The target is a bacterial DUF2203 family protein: MSFRFDRHYTVAQAQALLPRVQQTLARLRELRKAINRFNSQVTRQFPLGFDLGGPALHRHIRRQLEWEDILRNLDDQCIIVRDLDRGLVDFPSLREGREVFLCWEEGEPQIAYWHDLDAGYAGRQPL

The starting design is a 77-residue minibinder: DEDNANAAIRFMTFAAKRAERARRRGESPEEAFERAFRMLENGEDSEELGLTPSQREFIRRNRDSILRELEEIAAEQ

In silico complex, binder last:
């Protein structure tokens, strides 16, 4: 039987990651806000012509690089952000030899739920 | 115009991402920028960027300016 994910977390392992996951979620929200603000203001910066360069453009591109880097690192760790606004996160795990997700929503003090790979948040059950 | 400005920014982001990947492999960012422009010329960016012929021409016409900014971004780390 082949697994869908290359990495599986115990409850303790996922629990230990939550402080860093919380920091990562906060940073992703900051980046999204800044990127969206820049994109909405491009018209004002370039009303009739185009002038490439300057600190604002450099910061914008760097923010996009950081966003991609964060997503790549999450993917490499098999940490799945289901909903950035809610802070809904899944960690692949094994339960009686079967692949499941440990499910955590930001605000919950610890990892306390799991669900089958295809069940989602609505199907989550207490550990 | 606005459309060309947005296209150029998308291309610059595309090239910068490729240069960052290259740097992590120990490769020159300048070679990655060169490859990005070659991909633009060959239409190999089309799945990722979806640029129109007008947008491609705008970017091509402004190659030196764009490359200068990309080099500054890479140097600032």
């Amino acid at each position: 039987m082949s697994f869908r994910f290359d990495r599986h977390y115990t409850v303790a392992q996922a629990q230990a990651l939550l402080p860093r996951v919380q920091q990562t979620l906060a940073r992703l929200r900051e980046l999204r806000k800044a990127i969206n603000r820049f994109n909405s203001q491009v018209t004002r910066q370039f009303p009739l012509g185009f002038d490439l360069g300057g600190p604002a453009l450099h910061r914008h591109i760097r923010r996009q690089l950081e966003w991609e880097d964060i997503l790549r690192n999450l993917d490499d760790q098999c940490i799945i952000v289901r909903d950035l606004d809610r802070g809904l996160v899944d960690f692949p795990s094994l339960r009686e030899g079967r692949e499941v997700f440990l499910c955590w929503e930001e605000g919950e003090p610890q990892i306390a739920y799991w669900h089958d790979l295809d069940a989602g948040y609505a199907g989550r059950q207490p550990l | 115009d606005e459309d060309n400005a947005n296209a150029a920014i998308r291309f610059m982001t595309f090239a910068a991402k490729r240069a960052e990947r290259a740097r992590r492999r120990g490769e020159s960012p300048e070679e990655a920028f060169e490859r990005a422009f070659r991909m633009l010329e060959n239409g190999e960016d089309s799945e990722e960027l979806g640029l129109t012929p007008s947008q491609r021409e705008f970017i091509r016409r402004n190659r030196d300016s764009i490359l200068r900014e990309l080099e500054e971004i890479a140097a600032e780390q």

The site is mostly helical. It offers a hydrophobic stretch, including the target's Phe46, Leu52, Leu57, Ile61 and Leu65, bordered by polar and charged residues such as Thr43, His58, Arg62 and Glu68. The binder meets it mainly with helices 1 and 4. All structures and changes in binding described here are computed, not measured. Each variant is made from the running best, initially the starting design, and compared with it.

What do A5P, R21D and I73F do together?

Result: Predicted binding is about the same, and none is kept. On helix 4, Phe73 retains isoleucine's contacts with the target's His58 and Ile61 and reaches Leu65, but loses a backbone hydrogen bond to Arg62. On helix 1, Pro5 touches the target's Phe46 but lets go of Phe50, while position 21 has no lasting contact either way.

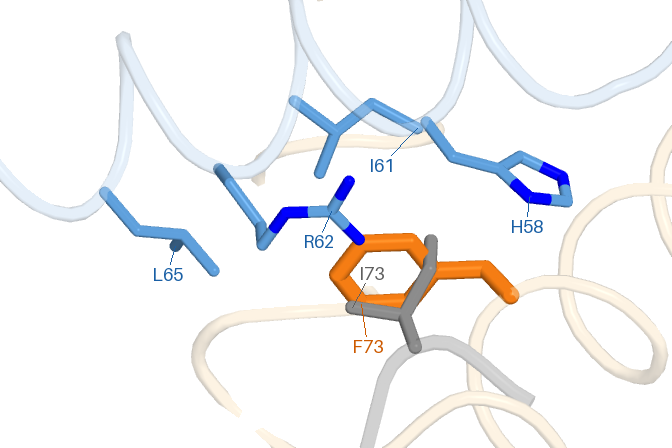
I73F beside the target's His58, Ile61, Arg62 and Leu65, with the old side chain gray, the new one orange and target residues blue. Only one of the repeated predictions is pictured each time, with dashes for its possible hydrogen bonds; a bond that most other predictions lack is treated as absent in the text.

How does M12R, on helix 1, fare?

Result: It is predicted to weaken binding and is dropped. Met12 lies against the target's Leu57 and Ile61. Arginine keeps Leu57 but leaves Ile61 to hydrogen-bond with the backbone of Leu52. That bond may not repay the cost of placing a charge among hydrophobic side chains.

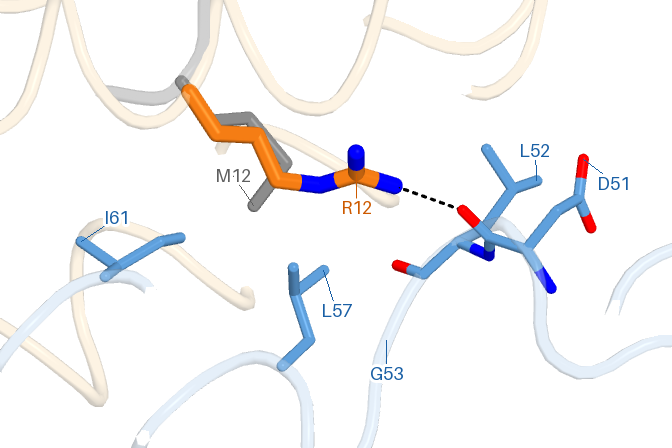
M12R with the target's Leu52, Leu57 and Ile61.

What about I9Y, R24L and Q77W?

Result: This variant is far less likely to bind, by the model, and is discarded. It cannot be placed reliably on the target, so its contacts are unknown. The binder's Ile9 sits against the target's Phe38 and Leu57, where tyrosine may be too bulky, though either other mutation could contribute.

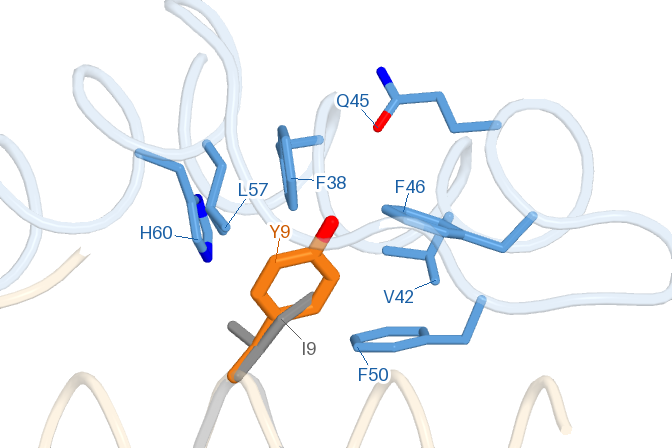
I9Y laid onto the earlier design's pose, near the target's Phe38, Val42, Phe46 and Leu57.

What follows from A8L, I66T and E69D?

Result: The set is predicted to be harmless, but brings no gain and is not kept. Binder positions 8 and 66 lose their contacts with the target's Phe50 and Leu52, respectively, which suggests that these are dispensable. The binder's shorter Asp69 still hydrogen-bonds to the target's His58.

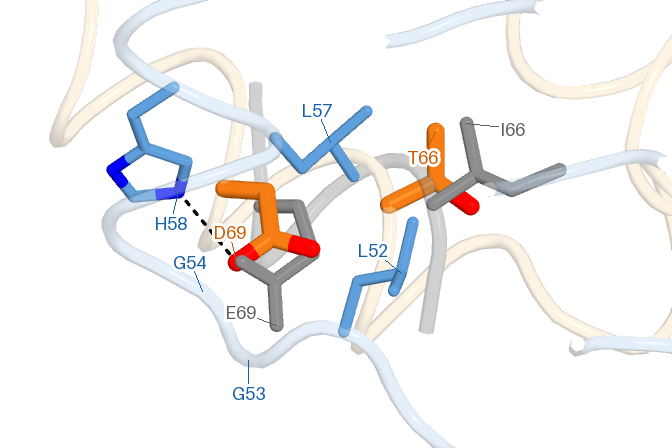
E69D and I66T near the target's Leu52, Gly53 and His58.

Does F58W, a larger ring on helix 4, make a difference?

Result: It scores about level with the running best, which stands. Either ring rests on the target's Phe50, and the extra aromatic surface seems to add little.

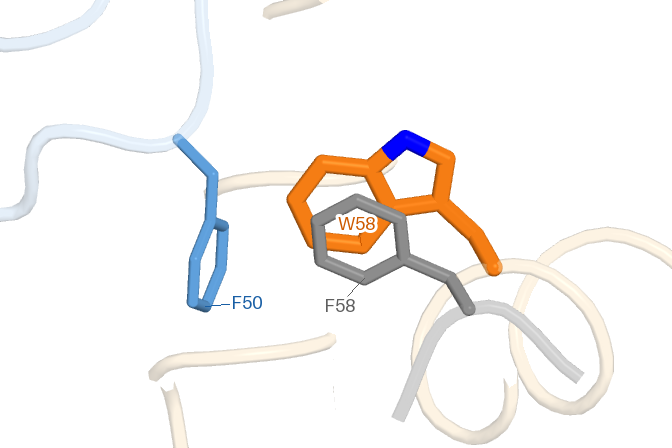
F58W beside the target's Phe50.

What happens when R24Q removes a charge from helix 1?

Result: Predicted binding hardly changes, so the binder keeps Arg24. Glutamine replaces a like-charge pairing with the target's Arg72 by a hydrogen bond. That looks favorable, and the contacts do not explain why no gain follows.

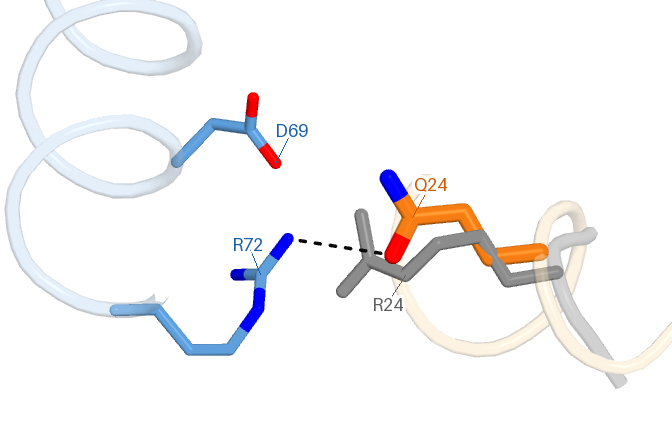
R24Q with the target's Asp69 and Arg72.

How do K17R, E20Q and I73Y play out?

Result: They are predicted to strengthen binding greatly, and this variant becomes the running best. On helix 1, Lys17 has a salt bridge with the target's Glu68. Arginine, with its broad guanidinium group, bridges both Glu68 and Asp69 and hydrogen-bonds to the backbone of Leu65, although it also nears the target's positive Arg72. The binder's Tyr73 lies against the target's His58, Ile61 and Arg62, while binder position 20 remains without a regular partner. Arg17 is a plausible source of the gain, but no mutation is tested alone.

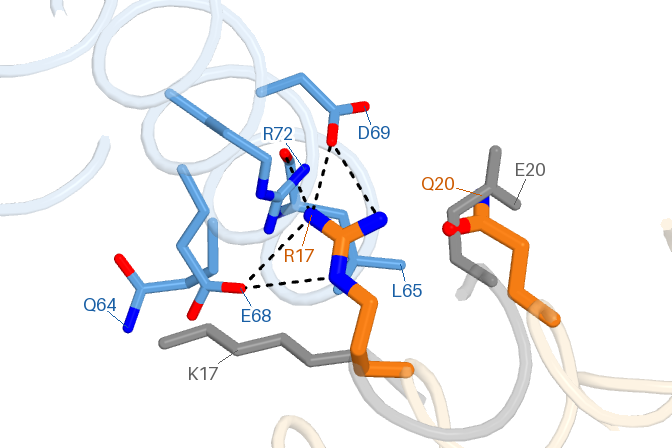
K17R and E20Q near the target's Leu65, Glu68, Asp69 and Arg72.

What does A5P do by itself on this new background?

Result: The mutation is predicted to boost binding and joins the running best. Proline touches the target's Phe46 just as alanine does, but its neighbors gain hydrogen bonds: the binder's Asp3 to the target's Thr43, and the binder's Asn6 to the target backbone at Asn39. Proline restricts the backbone and often suits a helix's first turn, so it may settle this end of helix 1. Its earlier showing could reflect the accompanying mutations or the different background.

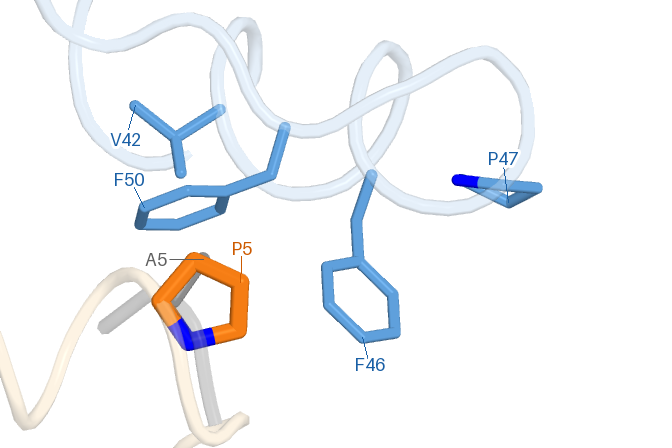
A5P with the target's Val42, Phe46, Pro47 and Phe50.

What comes of combining M12R, T13V and F33L?

Result: The variant scores far below the running best, and the binder shifts on the target. Arg12 finds a salt bridge with the target's Asp51, but Val13 lacks the hydroxyl that bonds threonine to the target's Gln64. The newly gained hydrogen bonds of the binder's Asp3 and Asn6 also disappear. Position 33, on helix 2, has no stable target contact before or after. The blame cannot be divided among the three.

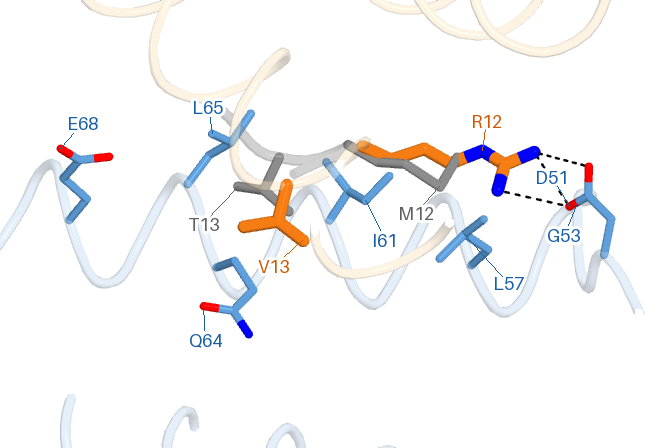
M12R and T13V near the target's Asp51, Leu57, Ile61 and Gln64.

And T13E, R21Q and Y73F?

Result: Together they are predicted to diminish binding, and are left behind. The binder's Glu13 hydrogen-bonds to the target's His60 in place of Gln64, and the binder's Asn6 loses its bonds to the target's Asn39 and Thr43. These changes may outweigh Gln21 easing a repulsion from the target's Arg72, and Phe73 reaching the target's Leu65.

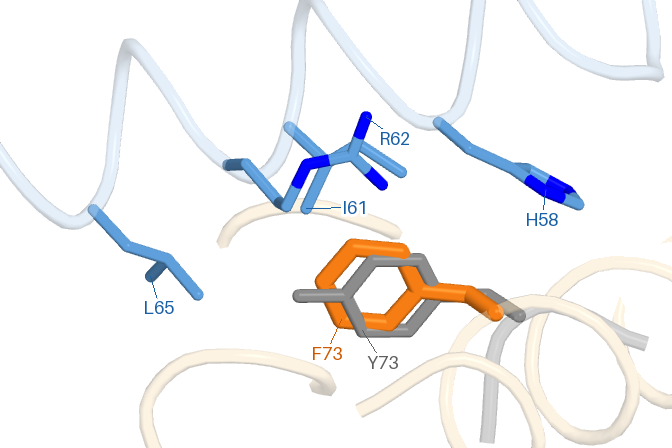
Y73F with the target's His58, Ile61, Arg62 and Leu65.

Does E69D alone, shortening an acid on helix 4, matter?

Result: By the model, the variant is about as likely to bind, and Glu69 stays. Aspartate keeps contact with the target's Leu57 but loses Gly53 and the hydrogen bond to His58, so that bond appears inessential.

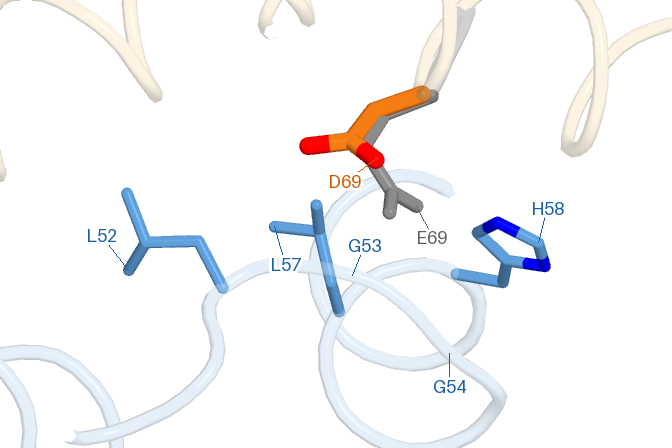
E69D beside the target's Gly53, Leu57 and His58.

How does M12R alone behave on the present running best?

Result: It is again predicted to be harmful, and Met12 stays. Arginine touches the target's Leu57, gives up Ile61 and this time gains no hydrogen bond. Flexible, nonpolar methionine seems the better match for this patch.

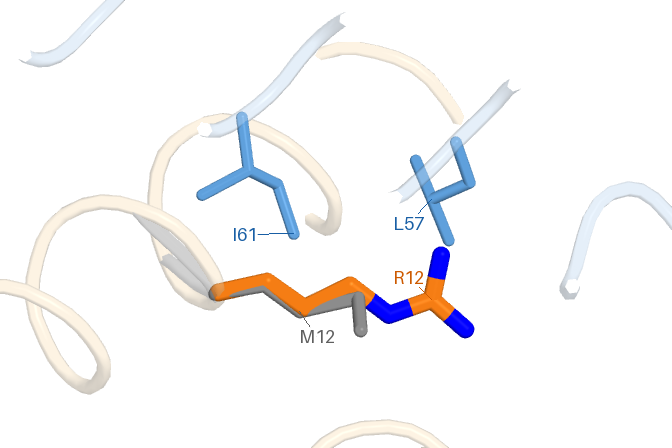
M12R with the target's Leu57 and Ile61.

What if N6L puts a nonpolar side chain early in helix 1?

Result: Predicted binding holds steady, and the mutation is not adopted. Leucine still fits against the target's Asn39 and Val42, without asparagine's hydrogen bonds to Asn39 and Thr43. Burying nonpolar surface may make up the difference.

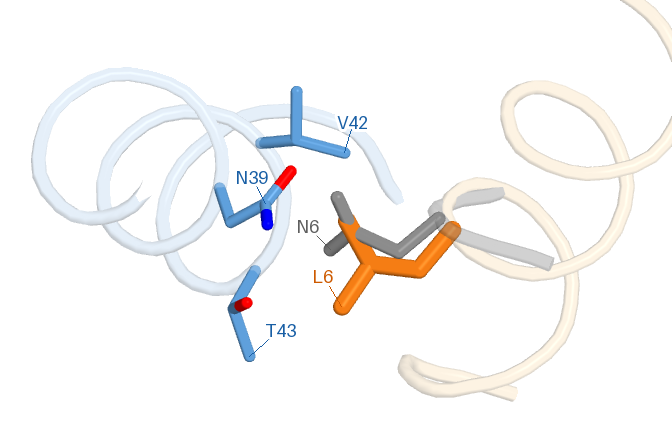
N6L beside the target's Asn39, Val42 and Thr43.

And if N6L comes with D3N and E71R?

Result: The trio is predicted to be harmless, leaving the running best unchanged. Binder positions 3 and 6 both lose hydrogen bonds to the target's Thr43, and binder position 71 has no consistent contact with either charge. The polar bonds at this end look replaceable.

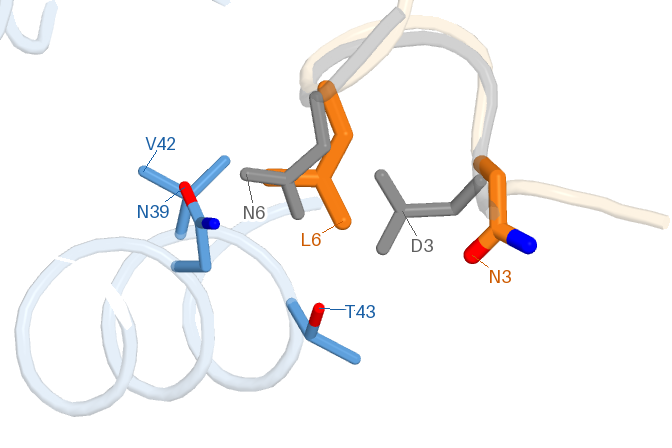
N6L and D3N near the target's Asn39, Val42 and Thr43.

What is the effect of N6S, R17M and E72V?

Result: They are predicted to weaken binding sharply, and none is kept. Met17 still leans on the target's Leu65 and Glu68 but cannot form salt bridges with Glu68 and Asp69. The small Ser6 only grazes the target's Val42 and Thr43, while Val72 makes fuller contact with the target's His58. The lost salt bridges are a likely cause, though thinner packing at binder position 6 may add to it.

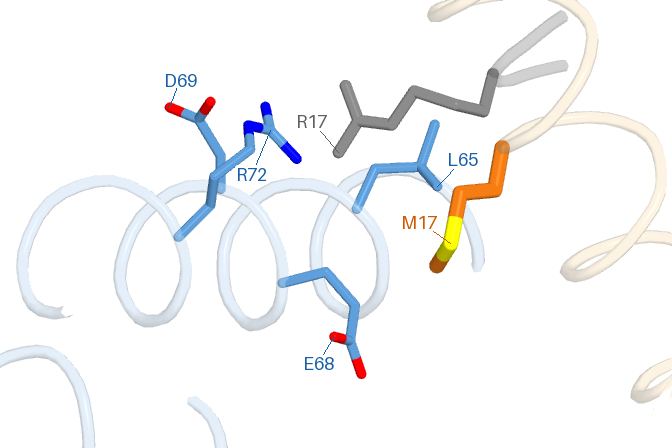
R17M with the target's Leu65, Glu68, Asp69 and Arg72.

What does A16F, adding a ring to helix 1, do?

Result: By the model, this variant is much less likely to bind, so Ala16 stays. Alanine just brushes the target's Ile61 and Leu65, whereas phenylalanine presses against both. Added contact does not itself explain the loss; the ring may be too large for the gap between the helices.

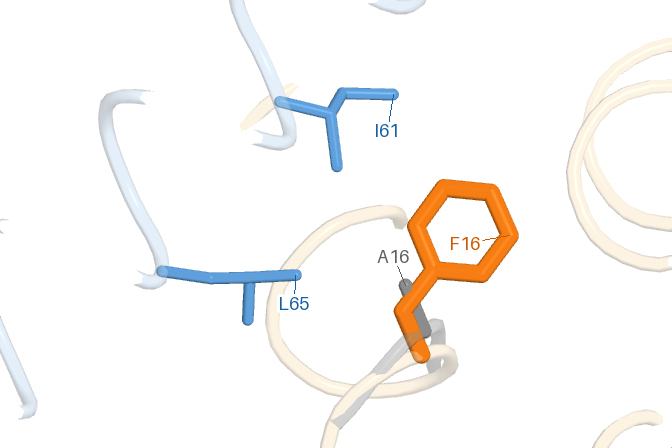
A16F beside the target's Ile61 and Leu65.

How do N6L, M12R and E69D behave in combination?

Result: The variant scores about even with the running best and does not replace it. Leu6 stays against the target's Asn39 and Val42, and Arg12 bonds to the target backbone at Leu52. The binder's Asp69 hydrogen-bonds to the target's His58 and the backbone of Gly54. Since M12R alone is predicted to be harmful, its companions seem to compensate, a reminder that effects need not simply add.

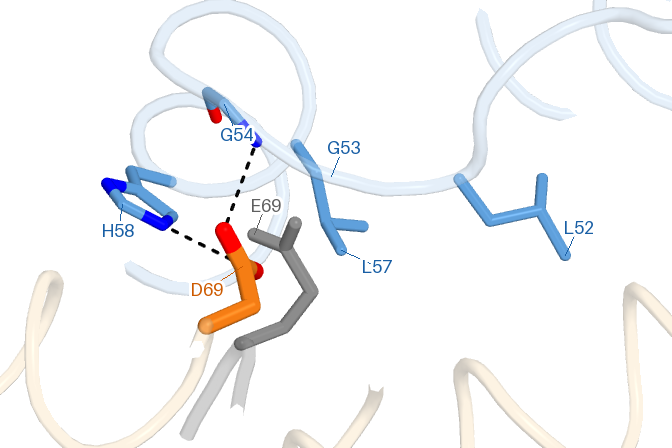
E69D with the target's Gly53, Gly54 and His58.

The best design overall carries A5P, K17R, E20Q and I73Y. Its interface is modelled with confidence, and it is predicted to be far more likely to bind than the start.

Its sequence is: DEDNPNAAIRFMTFAARRAQRARRRGESPEEAFERAFRMLENGEDSEELGLTPSQREFIRRNRDSILRELEEYAAEQ

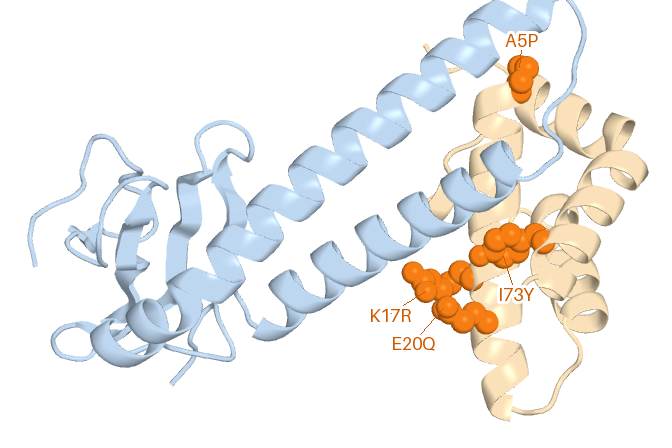
The final complex, with the target pale blue, the binder pale orange and side chains that differ from the start as orange spheres.

For this target, the predictions favor a binder whose helix 1 lays moderately sized hydrophobic residues, Ile9 and Met12, over the target's Leu57 and its neighbors, with Thr13 bonding to the target's Gln64. They favor proline at binder position 5 and, as part of a combined change, Arg17 facing the target's acidic Glu68 and Asp69 with Tyr73 against its His58, Ile61 and Arg62. Binder positions 6, 24, 58 and 69 each tolerate a substitution without predicted gain.

The predictions argue against a bulky ring at binder position 16 and an uncompensated arginine at 12. Less certainly, because these changes come only in groups, they also discourage enlarging Ile9, replacing Thr13 or removing the positive charge at position 17.